Changing a nanobody against ribosomal protein bS20, step by step

The target is small ribosomal subunit protein bS20 from Bacillota; the sequence used may be one domain of it: MPNIKSAEKRMKTSAIQRLRNRSRRSALKTAVKKLEKAMGTGVDKAEELLAVTMKELDQAAAAGVIHKNTAARKKSRLMKKINALKQAAAE
The binder is a nanobody, numbered sequentially along its chain, and it starts as: EVQLVESGGGVVQPGGSLRLSCVASRIDFSSTPFAWYRQTPGNQRDWLATIIDEDMPIYADSVKGRFTVSRDNAKNTVYLQMNSLRPEDTALYYCRDLKYGYWGQGTLVTVSS

The predicted pose of the binder on its target:
């Protein structure tokens, strides 16, 4: 029979990791949603939120919550959108 | 030089729909983002929507959910589908390339009973 204290530690560690990963998914989801909404309001707020969202994507990839290629693709698409908003606002 | 020609404007009743077209020439269409704007007398042009590629539209809050921007690279054409039109949507509508910044001549949309 496996070590009861070792199995109990694995269960607690796994539960903490699941909670942290759920929190990261929620934070990323919230950050992306706020950024997308800000794009409809104006470029200044959207640029402000871009930095936060890029950080959340990097953190999620580092934690293995999303694949690194998924994070890179989302960052590239968001940057393209922000650049286009800046071009559209330019006189 | 880039040439943009808008069409599809007209008179519609409130709640109606129109589809605007913008045909672009003398530009690498598939690599170019485009945007739609509208202007009422005495006001600046208001940005409405941007289409970067077939999968990346961006909308101003004022039109989100009612307007849809799209593109057909085979026809060098950008579209603006306008649904649930209101009298306040009455304006001159312009398309603009976001690479060089050229404007079309505009197409007039009038929403009135």
């Amino acid at each position: 029979m496996p070590n009861i204290k070792s199995a109990e530690k694995r269960m607690k560690t796994s539960a903490i990791q699941r909670l942290r990963n759920r929190s990261r998914r929620s934070a990323l989801k919230t950050a992306v949603k706020k950024l997308e909404k800000a794009m409809g309001t104006g470029v200044d707020k959207a640029e402000e939120l871009l930095a936060v969202t890029m950080k959340e994507l990097d953190q999620a990839a580092a934690a293995g919550v999303i694949h690194k290629n998924t994070a890179a693709r989302k960052k590239s698409r968001l940057m393209k959108k922000i650049n286009a908003l800046k071009q559209a606002a330019a006189e | 030089e880039v040439q943009l020609v808008e069409s599809g404007g007209g008179v519609v009743q409130p709640g109606g729909s129109l589809r605007l077209s913008c045909v672009a020439s003398r530009i690498d269409f598939s690599s170019t983002p485009f945007a739609w704007y509208r202007q009422t007398p005495g006001n600046q042009r208001d940005w409405l929507a941007t289409i970067i590629d077939e999968d990346m539209p961006i909308y101003a809050d004022s039109v989100k959910g009612r307007f849809t921007v799209s593109r057909d690279n085979a026809k060098n054409t950008v579209y603006l589908q306008m649904n649930s039109l209101r009298p306040e949507d009455t304006a001159l509508y312009y398309c603009r390339d976001l690479k060089y910044g050229y404007w079309g001549q505009g197409t007039l949309v009038t929403v009135s009973s």
All structures and outcomes here are computed, not measured: a structure prediction model scored each interface, and every effect is a comparison of those scores.

Step 1. The first change is Y59D/R96F/L98I, made on the starting design, which serves as the template. The triple variant is far inferior by the score, so the template stays. In the template, Y59 in the second binding loop (CDR2) only grazes the target's G40. In the third loop (CDR3), the R96 side chain hydrogen-bonds to the backbone of the target's A88 and A90, and L98 rests against Q87 and A88. The model no longer places the variant with confidence, so it offers no new contacts to read. Phenylalanine cannot make arginine's side-chain hydrogen bonds, which may be part of the problem, but three changes came together and none can be singled out.

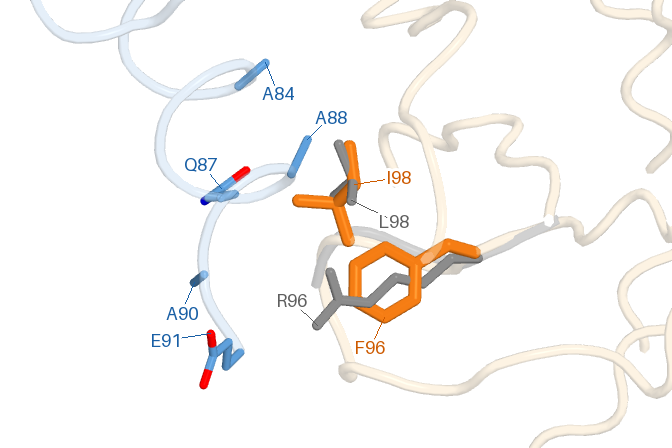
R96F and L98I laid onto the earlier design's pose, with old side chains gray, new ones orange and target residues A84, Q87, A88, A90 and E91 blue. Throughout, dashed lines are the polar contacts of just the one model drawn; the text counts only contacts that most of the models share.

Step 2. Next comes a single CDR2 change, I52E. It is predicted to destabilize the complex severely, and the template is kept. I52 lies against the target's K81 and A84, an oily side chain covering an alanine and the carbon chain of a lysine. With glutamate there, the model finds no pose it trusts. A negative charge near lysines might look attractive, but here it probably does not repay the loss of an oily surface.

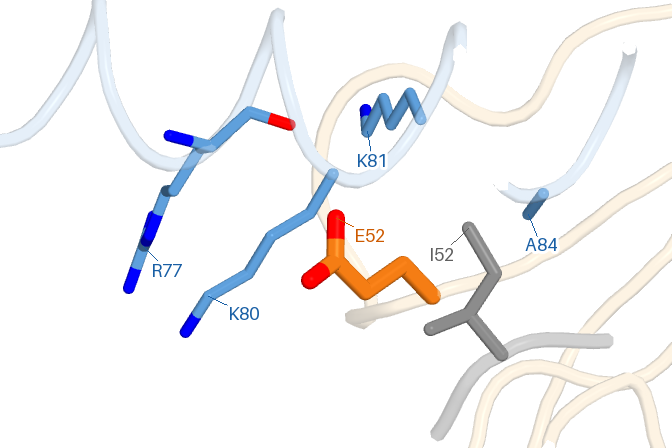
I52E, shown with target residues R77, K80, K81 and A84.

Step 3. P57G/R96I/L98F changes one CDR2 residue and two in CDR3. Predicted binding is greatly reduced, and the template is unchanged. P57 makes only slight contact with the target's K81, whereas R96 holds the backbone of A88 and A90, and L98 covers Q87 and A88. The variant has no reliable modelled position. Isoleucine, like phenylalanine in step 1, has no polar group to replace arginine's hydrogen bonds, a likely contributor, although the trio cannot be separated.

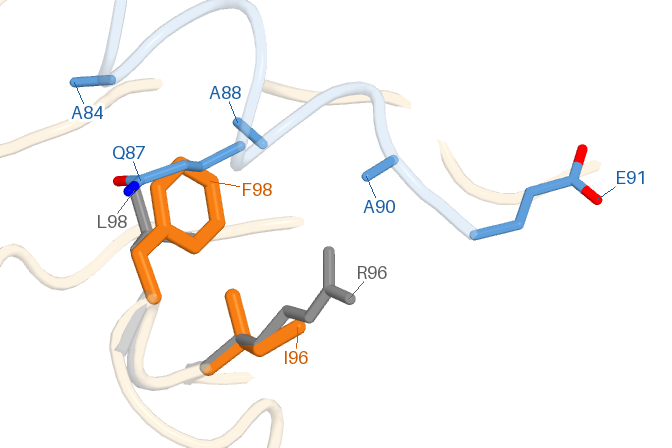
R96I and L98F laid onto the earlier design's pose, near target residues A84, Q87, A88, A90 and E91.

Step 4. S30A/I52V/P57T touches the first loop (CDR1) once and CDR2 twice. The variant is superior by the score and becomes the new template. Residue 30 has no steady contact with the target before or after. V52 is smaller than isoleucine and now only skims K80 and A84, where I52 had settled on K81 and A84. T57 grazes K81 just as P57 did. The listed contacts therefore do not explain the gain, and it belongs to the three changes jointly.

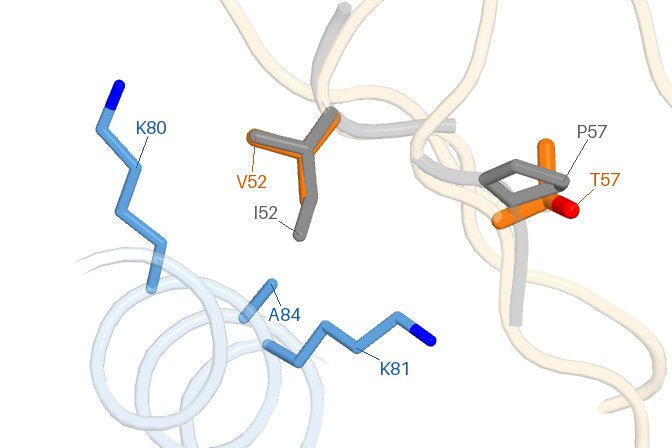
I52V and P57T beside target residues K80, K81 and A84.

Step 5. Starting from that template, M56Y/Y59T/L98H alters two CDR2 positions and one in CDR3. It is expected to hurt binding badly, and the template remains. M56 spans the target's R77, K80 and K81; Y59 lightly meets G40; L98 lies on Q87 and A88. None of the replacements can be read at the interface, because the model loses confidence in the pose. Histidine is more polar than leucine and may suit the contact with A88 poorly, but the blame cannot be assigned to one change.

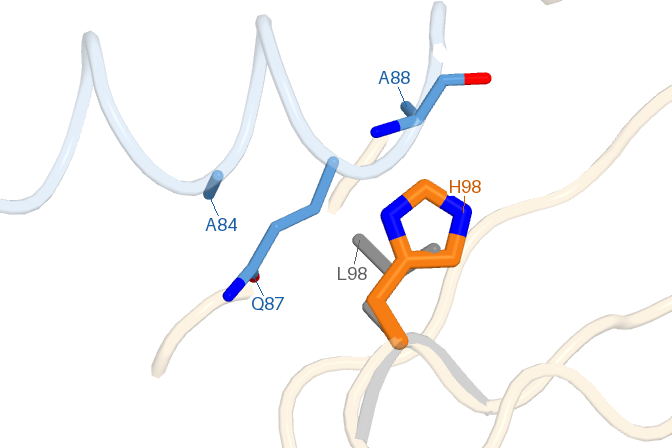
L98H laid onto the earlier design's pose, with target residues A84, Q87 and A88.

Step 6. M56D/Y59T changes two CDR2 residues. Predicted binding is improved, and this variant is the new template. M56 had leaned on R77, K80 and K81 of the target; D56 forms a salt bridge with R77 and still lies against K81. T59 touches G40 as slightly as Y59 did. Nearby, V52 now sits firmly on K80 and K81, and T50 on A84. A negative side chain plausibly suits this positively charged patch, though Y59T shares the credit because the two were not separated.

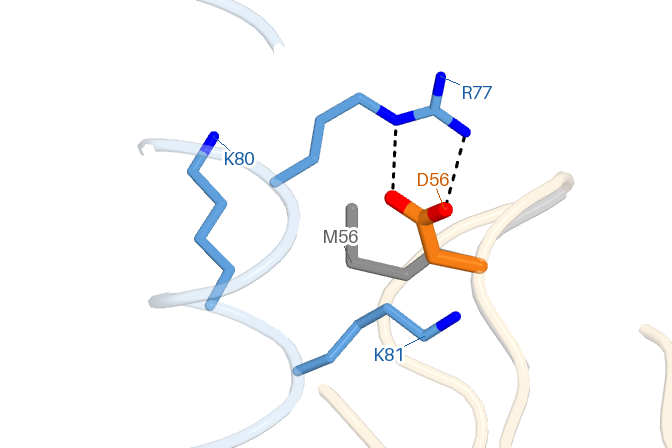
M56D facing target residues R77, K80 and K81.

Step 7. Two more CDR2 positions change in V52K/T57E. The result is far inferior by the score, so the template from step 6 stands. V52 covers the target's K80 and K81, while T57 only brushes K81. The model gives the variant no dependable pose. Lysine at 52 would bring a positive charge towards two positive lysines, and repulsion is a reasonable suspicion; the effect of T57E alone remains unknown.

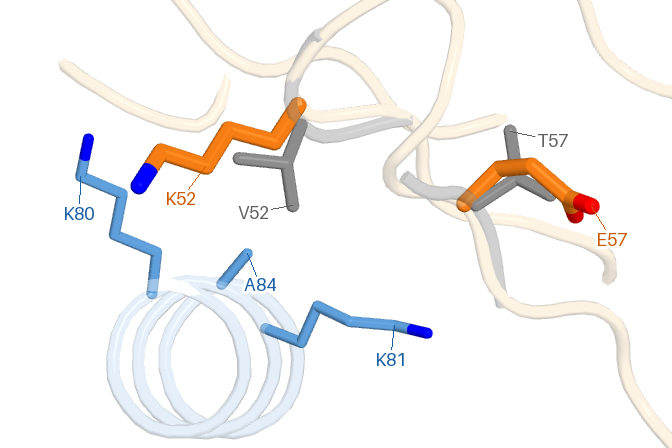
V52K and T57E laid onto the earlier design's pose, near target residues K80, K81 and A84.

Step 8. T59Y/Y100N pairs a CDR2 change with one in CDR3. It is predicted to destabilize the complex, and the template is not replaced. Y59 grazes the target's G40 much as T59 does, and residue 100 has no steady target contact with either side chain. The differences appear elsewhere: T50 no longer rests on A84, and V52 loses K80. Those losses fit a weaker predicted interface, but the contacts do not show which change causes them.

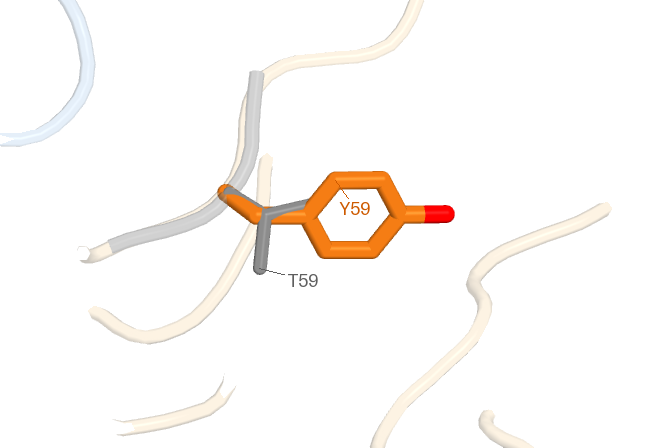
T59Y, with no target residue close enough to be drawn.

Step 9. V52I/D56M/T59Y puts the starting design's residues back at three CDR2 positions. By the score it is inferior, and the template is retained. I52 lies on the target's K81 and A84 instead of K80 and K81. M56 again spreads over R77, K80 and K81, but without the salt bridge that D56 makes to R77. T50 also loses A84, I58 loses L85, and D61 loses its hydrogen bond to T41. Losing the charge pairing at 56 is a likely cost, within a joint result.

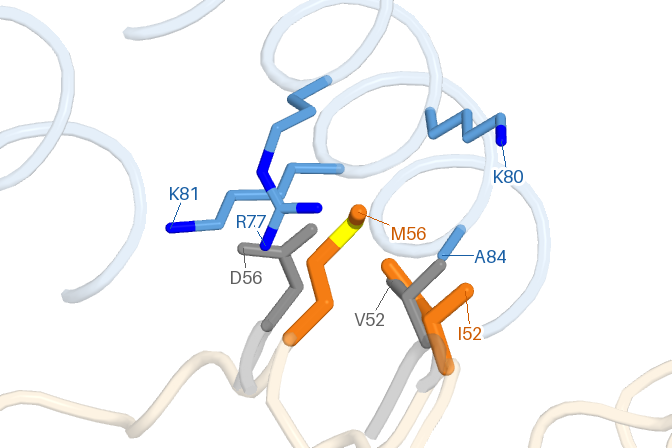
V52I and D56M around target residues R77, K80, K81 and A84.

Step 10. Y100D is a single change in CDR3. Predicted binding is essentially unchanged, so there is no reason to replace the template. Tyrosine at 100 has no steady contact with the target, and neither does aspartate. Swapping a large aromatic side chain for a small charged one probably matters little here because the position lies outside the modelled contacts. This does not settle what Y100N did in step 8, since asparagine was not tried alone.

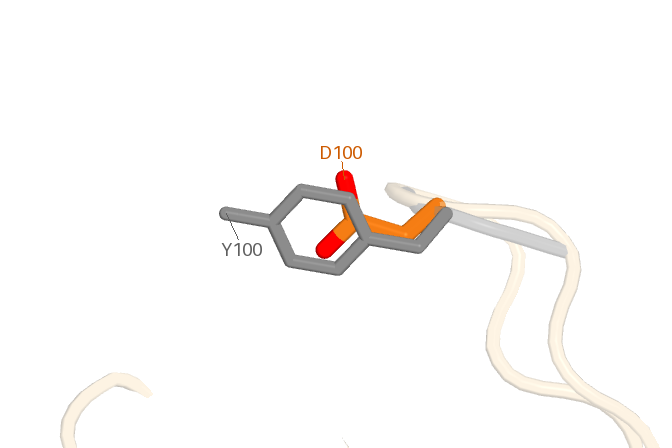
Y100D, with no target residue near enough to be drawn.

Step 11. R96T tests the CDR3 arginine on its own. The change is expected to hurt severely, and the template keeps R96. In the current template the arginine side chain hydrogen-bonds to the backbone of the target's A90. Threonine can also form hydrogen bonds, but it is much shorter and carries no charge, so it probably cannot do the same job. The model has no confident placement for the variant.

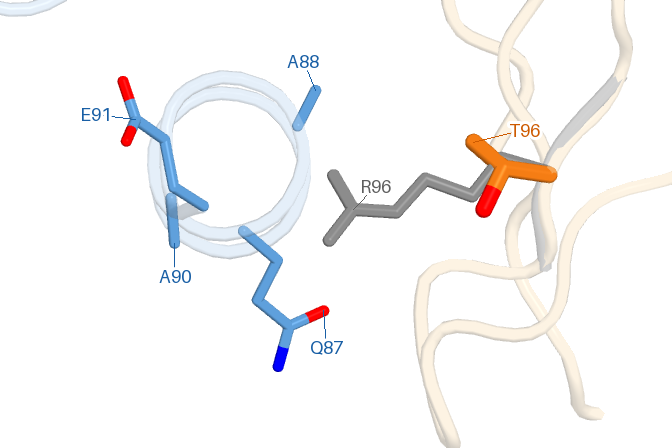
R96T laid onto the earlier design's pose, with target residues Q87, A88, A90 and E91.

Step 12. L98I, part of the triple change in step 1, is now made alone. It is predicted to destabilize the complex, though not as drastically as R96T, and the template stays. L98 covers the target's A84, Q87 and A88; I98 keeps Q87 and A88 but loses A84. P33 in CDR1 moves onto A84 while T50 leaves it. Leucine and isoleucine are equally large and oily, so the difference may lie in their shape.

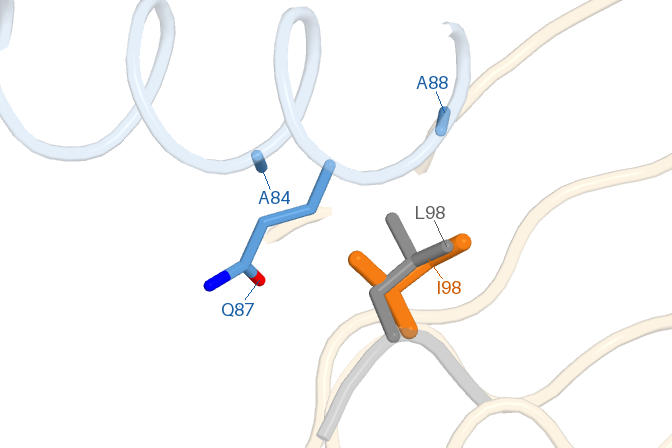
L98I against target residues A84, Q87 and A88.

Step 13. T50K/V52D places two charged residues in CDR2. The pair is far inferior by the score, and the template is kept. T50 rests on the target's A84, and V52 on K80 and K81. No trustworthy pose remains to show where the new side chains go. Aspartate at 52, like glutamate in step 2, gives up an oily surface for a negative charge, which may again be costly. The share due to T50K is unknown.

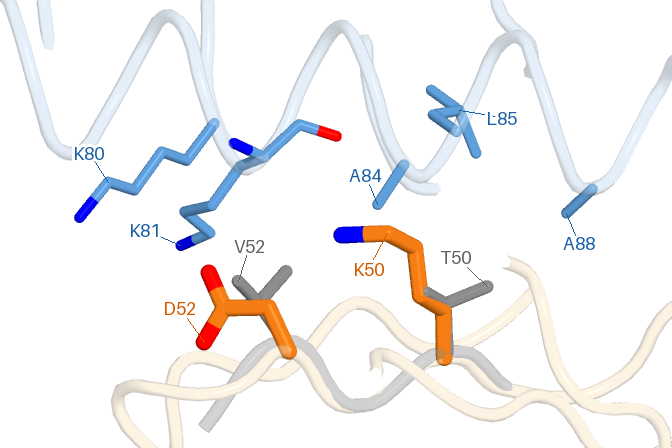
T50K and V52D laid onto the earlier design's pose, near target residues K80, K81, A84, L85 and A88.

Step 14. V52G/I58Y/R96V changes two CDR2 contacts and the CDR3 arginine. Predicted binding drops sharply, leaving the template as it was. V52 covers the target's K80 and K81; I58 fits against M39, K81 and L85; and the R96 side chain bonds to the backbone of A90. The variant cannot be placed with confidence. Valine lacks a polar group to replace arginine's hydrogen bond, a probable part of the loss, while the other two changes remain untested alone.

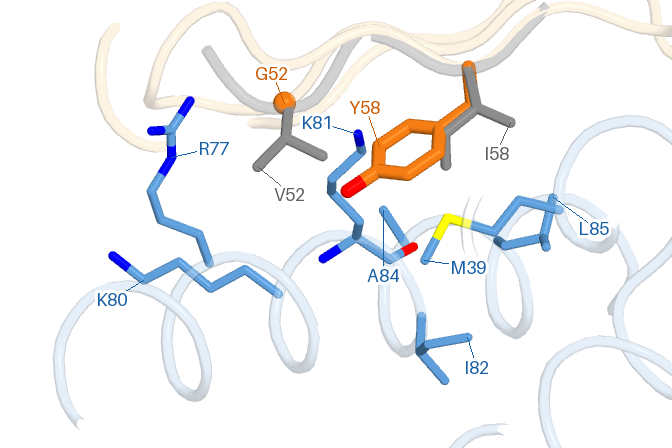
V52G and I58Y laid onto the earlier design's pose, among target residues including M39, K80, K81 and L85.

Step 15. L98A trims the CDR3 leucine to a single methyl group. It is predicted to destabilize the complex greatly, and L98 remains in the template. The leucine lies against the target's A84, Q87 and A88. Alanine is oily too, but much smaller, and probably leaves too little surface to cover them. The model no longer offers a pose worth reading for contacts.

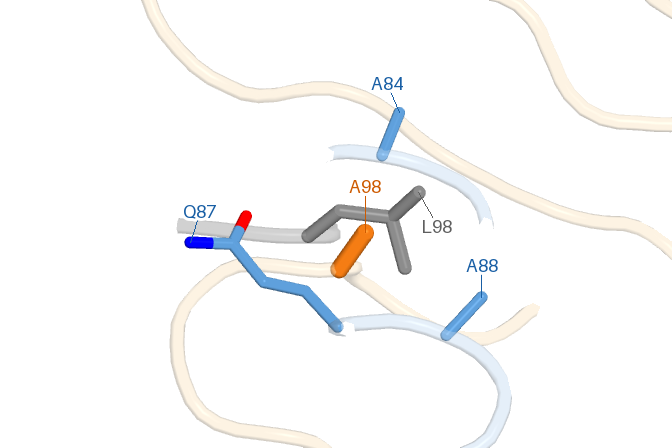
L98A beside target residues A84, Q87 and A88.

Step 16. A35W/D56W introduces two tryptophans, one in CDR1 and one in CDR2. The variant is far inferior by the score, and the template does not change. A35 only just meets the target's A88, whereas D56 holds R77 by a salt bridge and lies on K81. The modelled position becomes unreliable. Tryptophan at 56 has no negative charge to pair with R77, a likely cost, but the large side chain at 35 could matter as much.

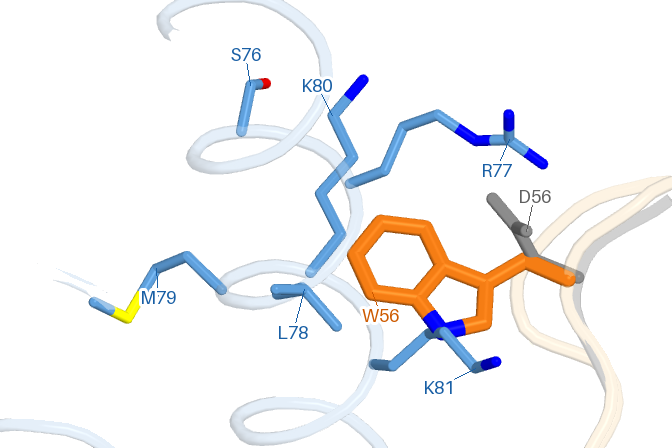
D56W laid onto the earlier design's pose, near target residues including R77, K80 and K81.

Step 17. D56E/I58E puts glutamate at two CDR2 positions. It is expected to hurt binding strongly, so the template persists. D56 pairs with the target's R77, and I58 nestles against M39, K81 and L85. The model cannot settle on a pose. Glutamate keeps the charge at 56, but at 58 it sets a charged group against the oily M39 and L85, which looks the more likely fault. Neither change was tested alone.

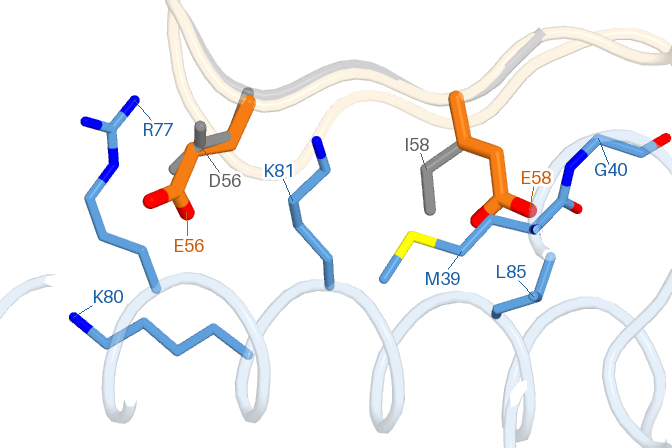
D56E and I58E laid onto the earlier design's pose, with target residues including M39, R77, K81 and L85.

Step 18. T57Y/R96L combines a CDR2 change with one in CDR3. Predicted binding is much reduced, and the template is retained. T57 makes only a light contact with the target's K81, while the R96 side chain bonds to the backbone of A90. The variant has no dependable pose. Leucine cannot form that hydrogen bond, which probably contributes; whether tyrosine at 57 also hurts is unresolved.

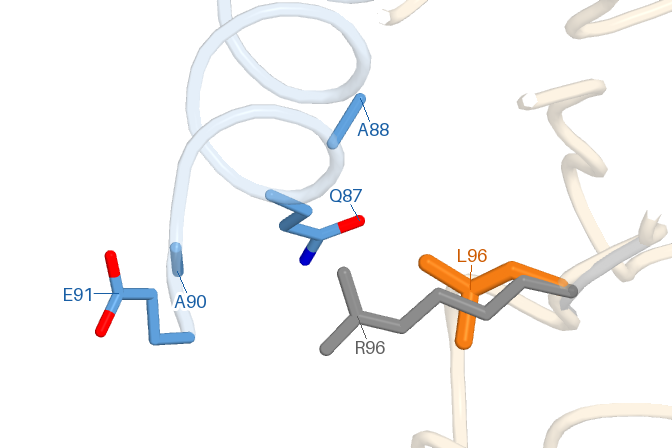
R96L laid onto the earlier design's pose, near target residues Q87, A88, A90 and E91.

Step 19. P33N is a single change in CDR1. It is predicted to stabilize the complex and replaces the template. N33 brushes the target's A84 no more firmly than P33 did. Elsewhere, D53 in CDR2 gains a salt bridge with K80, while T50 lets go of A84. The new pairing of opposite charges may account for the gain, but the contacts do not show how a change at 33 brings it about.

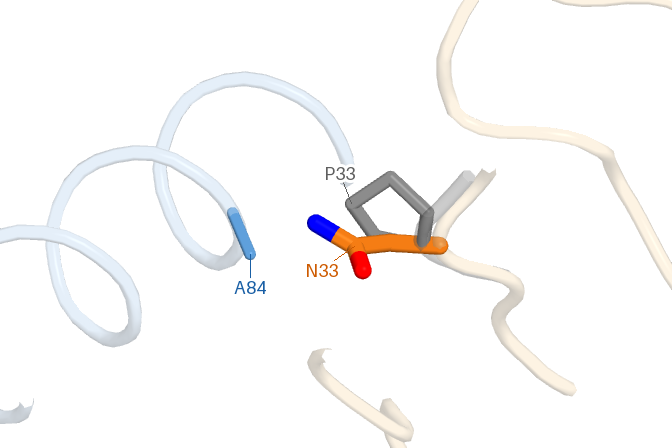
P33N beside target residue A84.

The step 19 variant is the overall best, and its predicted binding is far better than that of the starting design. It carries S30A, P33N, I52V, M56D, P57T and Y59T: EVQLVESGGGVVQPGGSLRLSCVASRIDFASTNFAWYRQTPGNQRDWLATIVDEDDTITADSVKGRFTVSRDNAKNTVYLQMNSLRPEDTALYYCRDLKYGYWGQGTLVTVSS

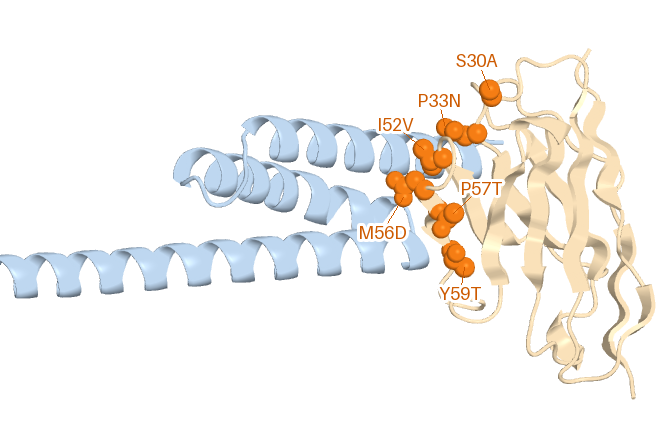
The whole final complex, with the target pale blue, the binder pale orange and the side chains that differ from the start shown as orange spheres.

What this target wants from a binder

The predictions favor a binder that matches two features of bS20: a positively charged stretch at R77, K80 and K81, and a mostly small, oily surface around A84, L85 and A88.

In CDR3, they favor keeping R96, whose side chain reaches the backbone of A88 and A90 in the final model. All five replacements tried there accompany large losses, although only threonine was tested alone. They also favor leucine at 98, against A84, Q87 and A88. Alone, isoleucine is inferior and alanine far worse; phenylalanine and histidine failed only in company.

In CDR2, position 52 appears to need a compact oily side chain. Valine is in the best design, glutamate alone is very costly, and aspartate, lysine and glycine appear only in losing combinations. Aspartate at 56 is favored for its pairing with R77 and K81, though it arrived together with Y59T. D53 adds a salt bridge with K80. Isoleucine at 58 suits M39, K81 and L85; tyrosine and glutamate there were tried only within losing sets.

The framework residues Y37, W47 and D61 also hold the target in the final model, D61 through both G40 and T41, but none was varied. Position 100 tolerates aspartate, consistent with its lack of contact.

What to avoid, on these predictions, is a charge at 52, the loss of arginine at 96, or a shortened side chain at 98. Positions 30, 57 and 59 changed only alongside others, so their own effects remain open.